Replacements in a nanobody designed against KaiB

The target was the bacterial circadian clock protein KaiB: MYELYLFIAGDSPKSRQALANIQRLTEHHLAGRYTLTVVDIQQHPERAQEEGLIGVPMLLKKSPGLVRRLVGDLSDQERVLKALGLA

The starting nanobody, numbered sequentially and not by an antibody scheme, was: EVQLVESGGGLVQPGGSLTLSCAASGSTKPFYGRAWYRQAPGKKRELVAGIPDKDGAIYMDSVKGRFTISRDNAKNSVYLQMNSLRAEDTAVYYCAAKDDDPYKIQMYWGQGTLVTVSS

Co-folded model of the target and the binder:
């Protein structure tokens, strides 16, 4: 079971693109084997410091295995797959 | 040892401008990401602006159009140009740097510089 978080700041084009990209990728590669929680740091500013955010959007894979973080709109599918341990 | 030192804070009238600087030392290569956070009295520290390695500058809505973040990797420095300052921008401003591993949580923080916007 993959535990995934996507950190965003409001409803920006990059945030929407990142969400669409990760949703598509997880449904294709991880169907039924993941949870995805979206955290808006404008509503939860404390989460930015707690997670060490330099920028948003940021994908966090909290489990399984090593914790991984990837900043950006997640458009580079190969890089995202590598970060998730699927490539 | 990595050290971050902020400068440029001070007292400014509403509508005024300030430029914050943050110099880093103790690292042999540029950081992957740099950011500015701020903490107003009685509030939690919040992200203001950032420059992640592969993406352009990112701004929170409260400062968008008024603040500009920039970096100079050769000088290991990051800057925050703050224009059209408002009372709610009063805070201690902290610079942050992420090491060259984009998959780690490790962040370095400066000691902070106080910005007071008061008429």
């Amino acid at each position: 079971m993959y535990e995934l978080y996507l950190f965003i700041a409001g409803d920006s084009p990059k945030s929407r693109q990142a969400l669409a990209n990760i949703q598509r990728l997880t449904e294709h590669h991880l169907a039924g084997r993941y949870t995805l929680t979206v955290v808006d740091i404008q509503q939860h500013p404390e989460r930015a410091q707690e997670e060490g955010l330099i920028g948003v959007p940021m994908l966090l894979k909290k489990s399984p295995g090593l914790v991984r973080r990837l900043v950006g709109d997640l458009s580079d599918q190969e890089r995202v797959l590598k970060a998730l341990g699927l490539a | 040892e990595v050290q971050l030192v902020e400068s440029g804070g001070g007292l400014v009238q509403p509508g005024g401008s300030l430029t914050l600087s943050c110099a880093a030392s103790g690292s042999t290569k540029p950081f992957y990401g740099r950011a500015w956070y701020r903490q107003a009295p009685g509030k939690k520290r919040e992200l203001v602006a950032g420059i992640p390695d592969k993406d352009g500058a990112i701004y929170m809505d409260s400062v968008k159009g008024r603040f500009t973040i920039s970096r100079d990797n050769a000088k290991n420095s990051v800057y925050l140009q703050m224009n059209s300052l408002r009372a709610e921008d009063t805070a201690v401003y902290y610079c942050a740097a992420k090491d060259d591993d984009p998959y780690k949580i490790q962040m370095y923080w400066g000691q902070g510089t106080l910005v007071t916007v008061s008429s």

All structures here, and all gains, losses and neutral effects, were computed estimates and not measurements.

The first design made two replacements in CDR2, P52V and I58L. P52 had rested against target V71, and I58 against target G55 and V56. The predicted outcome for binding was essentially no change, so the starting nanobody stayed the baseline. L58 kept the same partners, V52 only grazed target I54 and V71, and binder Y32 gained a hydrogen bond to the target V71 backbone. These modest nonpolar exchanges appeared to be tolerated together.

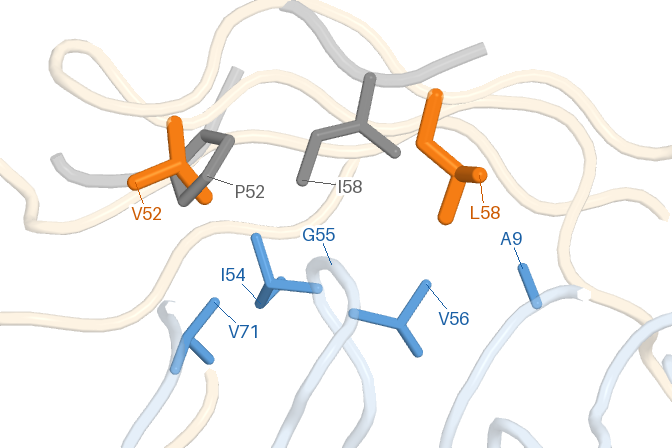
P52V and I58L near target I54, G55, V56 and V71, with old side chains in gray, new ones in orange and target residues in blue. The close-ups each come from a single predicted structure, whose polar contacts are dashed; the discussion ignores those that don't recur across predictions.

I51F replaced a CDR2 residue that only brushed target I54. The computed verdict was destabilizing for binding. F51 touched the target no more than isoleucine had, and binder Y103 picked up target L66, so the contacts did not explain the decline.

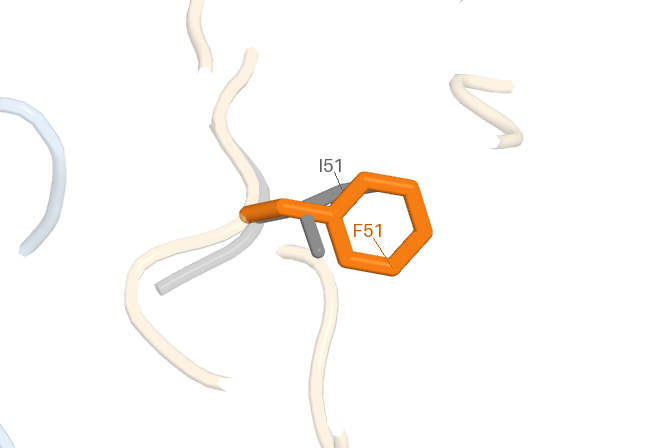
I51F, with no target residue near enough to draw.

A96W replaced a CDR3 alanine in marginal contact with target I54. Predicted binding was greatly diminished. The complex could not be modelled reliably, possibly because this position had no room for an indole ring.

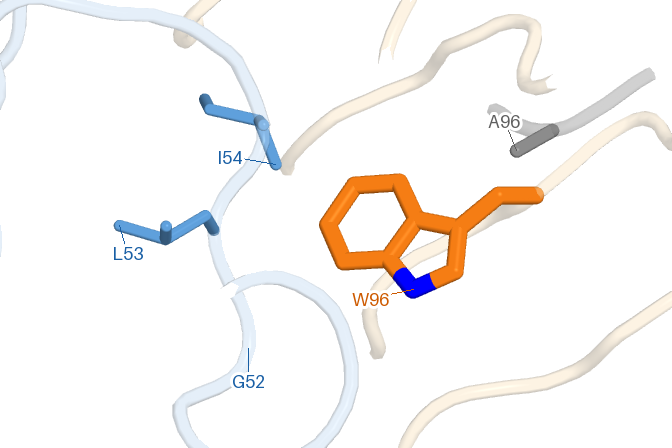
A96W beside target G52, L53 and I54.

I105Q changed a CDR3 residue that lay against target E51 and R69. The predicted outcome was an improvement, and this design became the baseline. Q105 stayed against target R69 and formed a hydrogen bond to its backbone, while binder Y59 and M60 gained contacts with target Q42. An amide probably suited this exposed strand because it could pair with the backbone, which an isoleucine side chain cannot do.

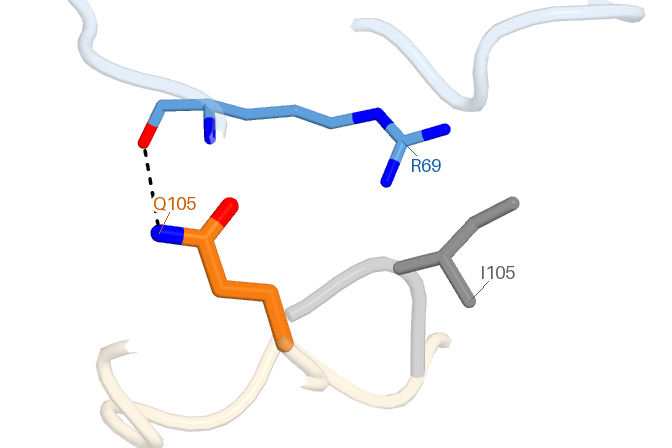
I105Q beside target R69, with the old binder overlaid on the new pose.

The next design combined I58L with Q105Y. I58 had touched target G55 and V56, and Q105 had bonded to the target R69 backbone. The pair was predicted to destabilize binding. L58 kept its contacts, whereas Y105 lay against target G52, M58 and R69 and bonded to the G52 backbone, a bond that binder K98 lost. Disrupting the earlier backbone bonds may have been the cost, though neither replacement was tested alone.

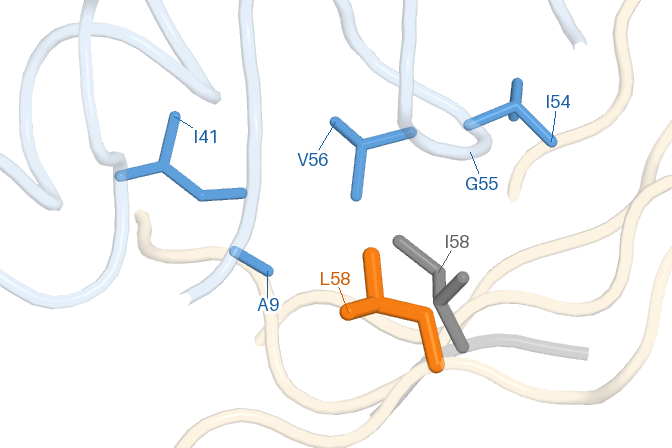
I58L near target I54, G55 and V56.

G50R and G56L replaced two CDR2 glycines that lightly touched target I54 and K14, respectively. Modelled binding was sharply diminished. No dependable pose emerged. Either large side chain could have crowded the interface or strained a backbone shape that needed glycine.

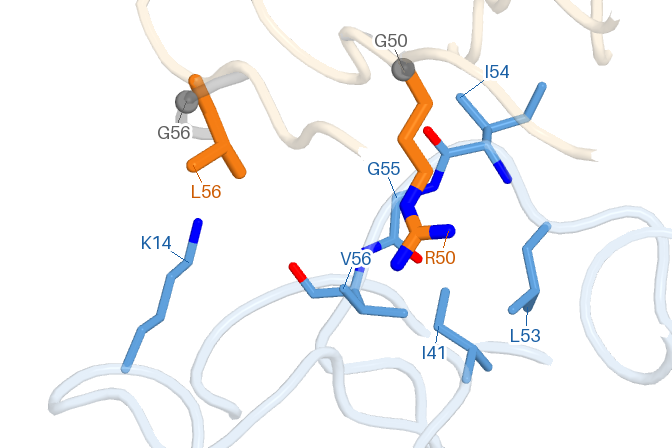
G50R and G56L overlaid on the earlier pose, near target K14, I41 and I54.

Two replacements were made in CDR3, K98H and Y103E. K98 had bonded to the target G52 backbone and leaned on target I54, close to the like charge of target R69, while Y103 had touched target R68. The computed outcome was a decline. H98 kept the I54 contact without the hydrogen bond, and E103 found no lasting partner. Either loss might have outweighed any relief of charge repulsion.

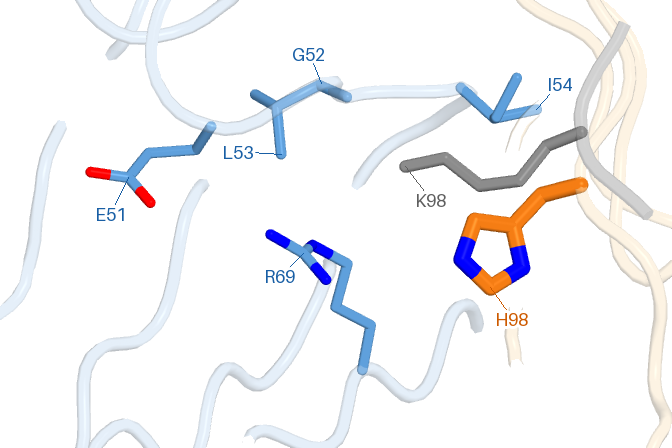
K98H near target G52, I54 and R69.

K54L and Y59W were paired in CDR2. K54 had no persistent target contact, and Y59 bonded through its backbone to target Q42. The predicted verdict was strongly destabilizing. Neither new residue engaged the target, and binder L47 lost its contact with target A48. These losses may have contributed, but did not clearly account for so large a drop.

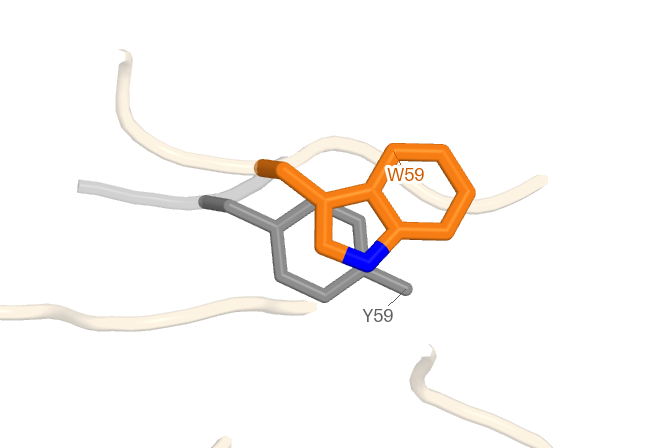
Y59W, with no target residue within drawing range.

Y32L in CDR1 came with I58F in CDR2. Y32 had touched target V71 and bonded to its backbone, and I58 had covered target G55 and V56. Predicted binding was enhanced, and both replacements entered the baseline. L32 made no steady contact, but F58 reached target I54 as well as G55 and V56. Broader coverage of this nonpolar loop by a flat ring was a plausible reason, although the design did not separate the two effects.

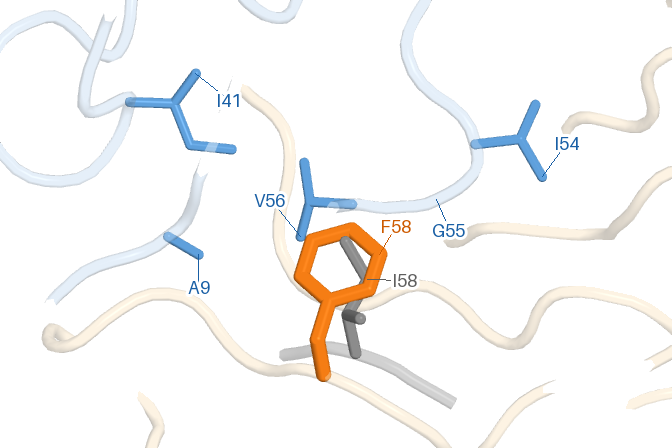
I58F near target I41, I54, G55 and V56.

R34M in CDR1 was combined with M107I in CDR3. R34 had skimmed target I54, and M107 had sat against target G52 and I54. The predicted outcome was no real change, and the baseline was kept. M34 remained peripheral, and I107 touched only G52, which suggested that some packing at position 107 could be spared.

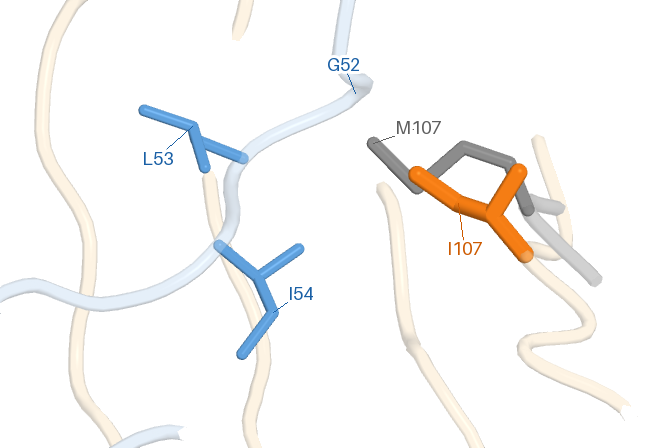
M107I beside target G52, L53 and I54.

G33H in CDR1 and D101W in CDR3 replaced a glycine that grazed target I54 and an aspartate with no regular partner. The computed verdict was stabilizing, and both were carried into the baseline. H33 nestled against target I54 and V71. W101 lay across target R68, L70, K82 and A83, and its backbone bonded to target R79. Binder D100 also gained a contact with target L70 and a salt bridge to R79. The pair probably helped by filling space near I54 and extending the interface to where the target's strand met a helix.

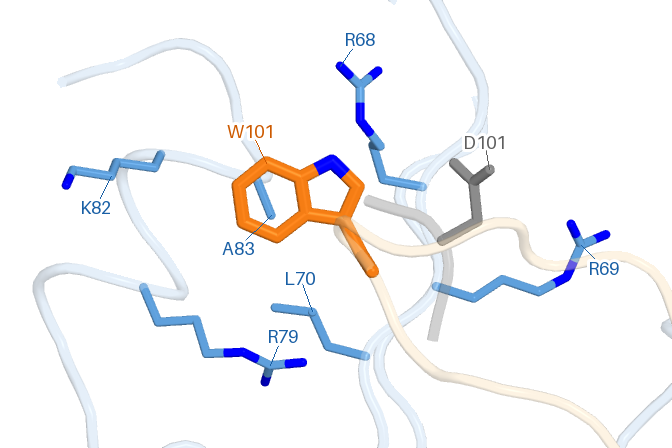
D101W near target R68, L70, R79, K82 and A83, with the old binder overlaid on the new pose.

A35S in CDR1 and M107W in CDR3 changed two residues that touched target I54, with M107 also touching target G52. Expected binding was greatly diminished, and no reliable pose was found. A hydroxyl beside the nonpolar I54, an oversized ring, or both could have spoiled the fit.

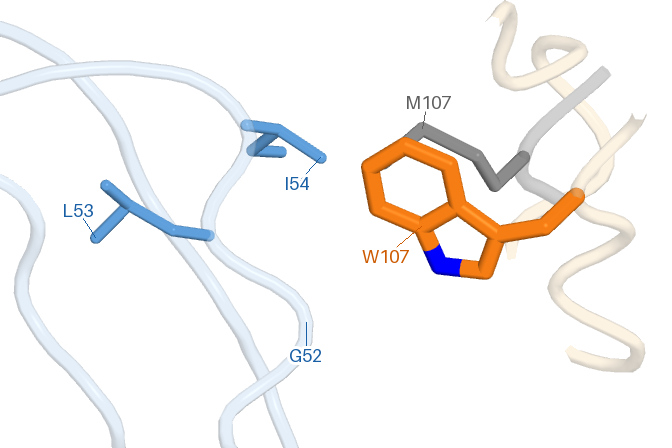
M107W beside target G52, L53 and I54.

D55G replaced a CDR2 aspartate that lay against target K14 and formed a salt bridge with it. The predicted outcome was a decline. G55 hardly reached the lysine, so the lost charge pair was the likely cause, perhaps along with added loop flexibility.

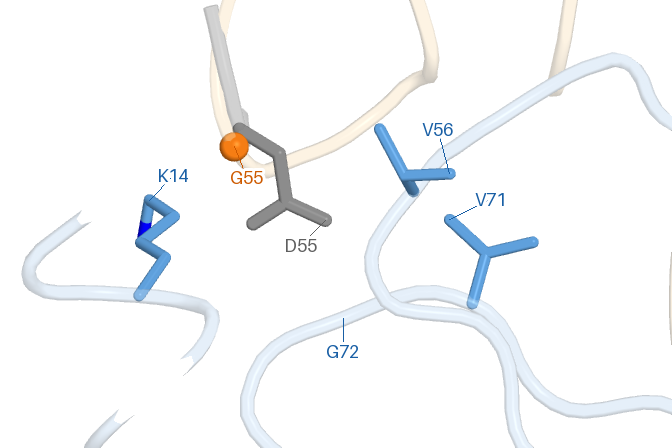
D55G near target K14, V56, V71 and G72.

K98L changed the CDR3 lysine that bonded to the target G52 backbone, touched target I54 and sat near target R69. The modelled verdict was strongly destabilizing. L98 contacted I54 and R69 but could not make the hydrogen bond. Other CDR3 contacts rearranged: binder P102, Y103 and Q105 engaged target R68, while D100 lost its contact with target L70, and W101 lost target R68 and R79. Since histidine had also given up the G52 bond, lysine seemed to anchor the loop through it, despite the nearby positive charge.

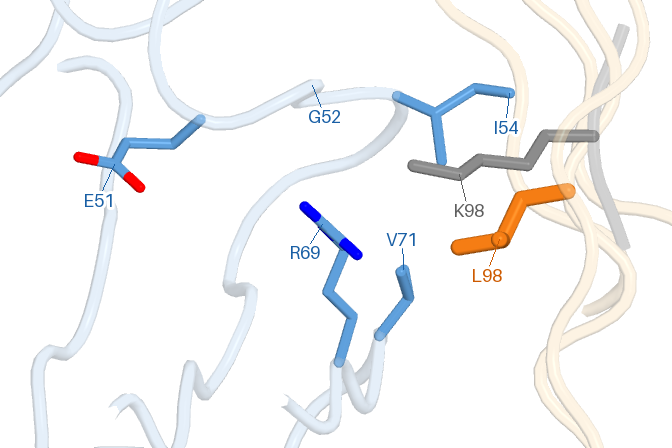
K98L near target G52, I54 and R69.

A97Y and D100E were paired in CDR3. A97 had just reached target I54, while D100 touched target L70, bonded to the target V71 backbone and formed a salt bridge with target R79. Predicted binding was diminished. The nanobody shifted on the target, neither new residue held a contact, and binder H33 and F58 lost target V71 and I54, respectively. The bulk of tyrosine may have driven the shift, but this design alone could not show that.

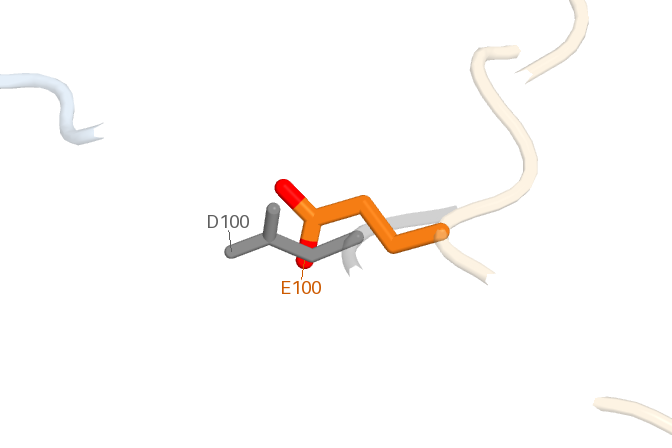
D100E with the old binder overlaid on the new pose and no target residue close enough to draw.

F58V in CDR2 came with W101Y in CDR3. F58 had covered target I54, G55 and V56, and W101 had spanned target R68, L70, K82 and A83. The computed outcome was a steep decline. No trustworthy complex was obtained. Both replacements shrank broad contact surfaces, so either could have been responsible.

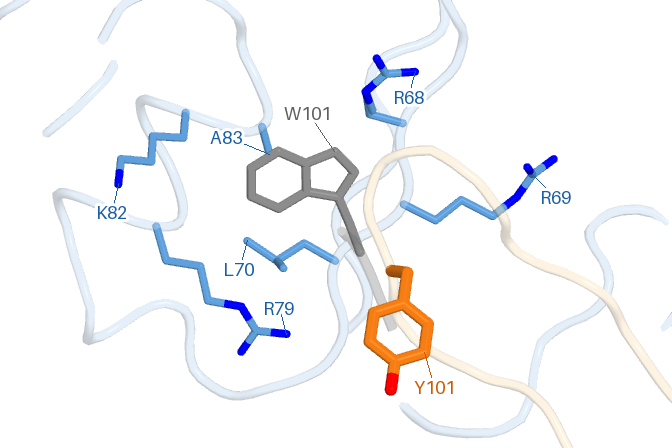
W101Y near target R68, L70, K82 and A83.

A35K in CDR1 was combined with D100E in CDR3. A35 had rested on target I54, and D100 had engaged target L70, V71 and R79. The predicted verdict was strongly destabilizing, and the nanobody could not be placed with confidence. A long, charged side chain forced against the nonpolar I54 seemed a likelier cause than the lengthened acid.

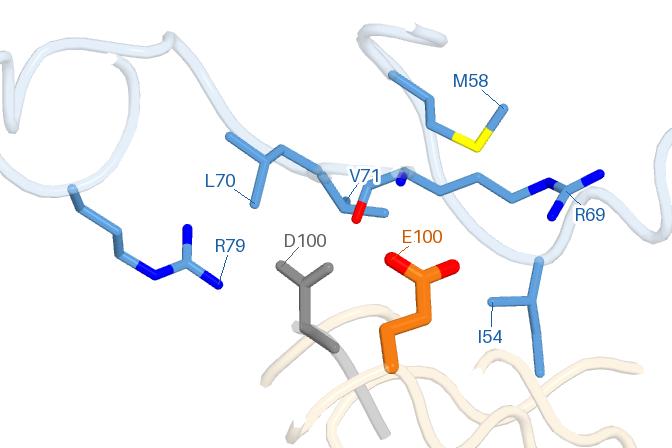
D100E overlaid on the earlier pose, near target L70, V71 and R79.

R34K in CDR1 was also paired with D100E. R34 had only brushed target I54, and D100 had the partners just described. Modelled binding was preserved, and the baseline stayed as it was. K34 remained marginal, while E100 kept the contact with target L70, the V71 backbone bond and the R79 salt bridge. Glutamate therefore appeared acceptable here, pointing to A97Y and A35K as the likelier liabilities in the earlier pairs.

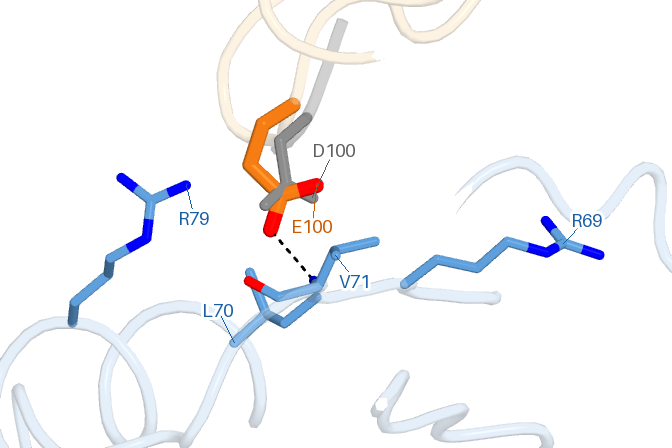
D100E near target R69, L70, V71 and R79.

F58V was made alone, replacing the CDR2 ring that lay over target I54, G55 and V56. The predicted outcome was a large decline, with no credible pose. Valine was probably too short to cover a loop that isoleucine, leucine and phenylalanine had all reached. This replacement was enough to explain the drop seen alongside W101Y, leaving the effect of that tyrosine unknown.

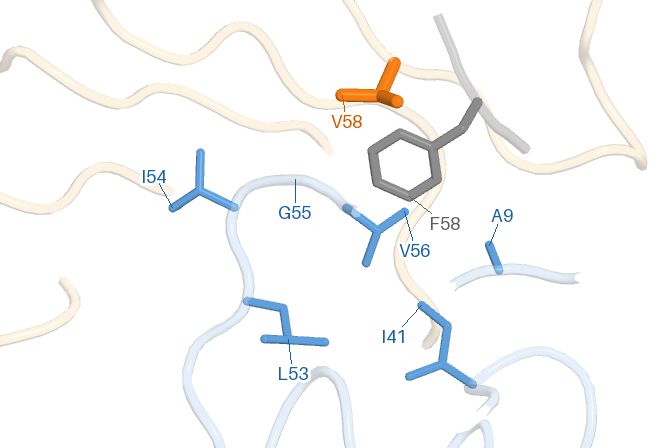
F58V near target I41, I54, G55 and V56.

The best design overall carried Y32L, G33H, I58F, D101W and I105Q. It had a confidently modelled interface and was predicted to bind far better than the start. Its sequence was: EVQLVESGGGLVQPGGSLTLSCAASGSTKPFLHRAWYRQAPGKKRELVAGIPDKDGAFYMDSVKGRFTISRDNAKNSVYLQMNSLRAEDTAVYYCAAKDDWPYKQQMYWGQGTLVTVSS

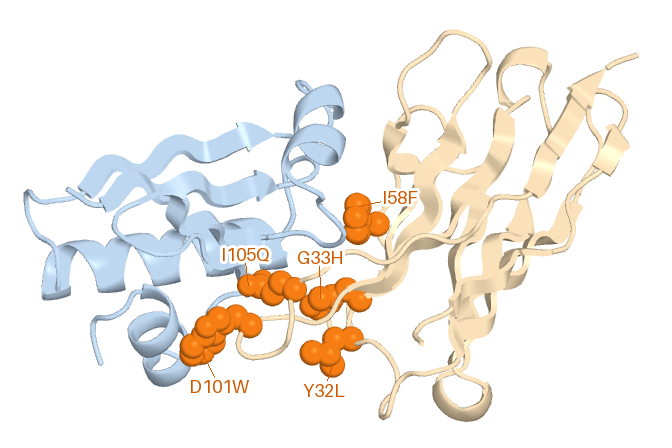
The final complex, with the target in pale blue, the binder in pale orange and side chains that differ from the start as orange spheres.

The predictions favored a binder that closely surrounded target I54, with a large nonpolar ring at binder position 58, a small alanine at 35, and H33, K98 and M107 alongside. They also favored side chains that bonded to exposed target backbone: K98 to target G52, Q105 to target R69, and framework Y37, which was never varied, to target A48 and L53. Acids were favored opposite the target's positive charges, with aspartate at 55 facing K14 and either aspartate or glutamate at 100 facing R79. Tryptophan at 101, introduced together with H33, extended the contact onto target L70 and the neighboring helix.

The predictions argued most directly against shortening binder F58 to valine, exchanging K98 for leucine, removing the acid at 55 or placing phenylalanine at 51. They also disfavored bulk at 96 and, less certainly because the replacements came in pairs, large side chains at 50, 56, 97, 105 and 107, polar ones at 35, and K54L with Y59W.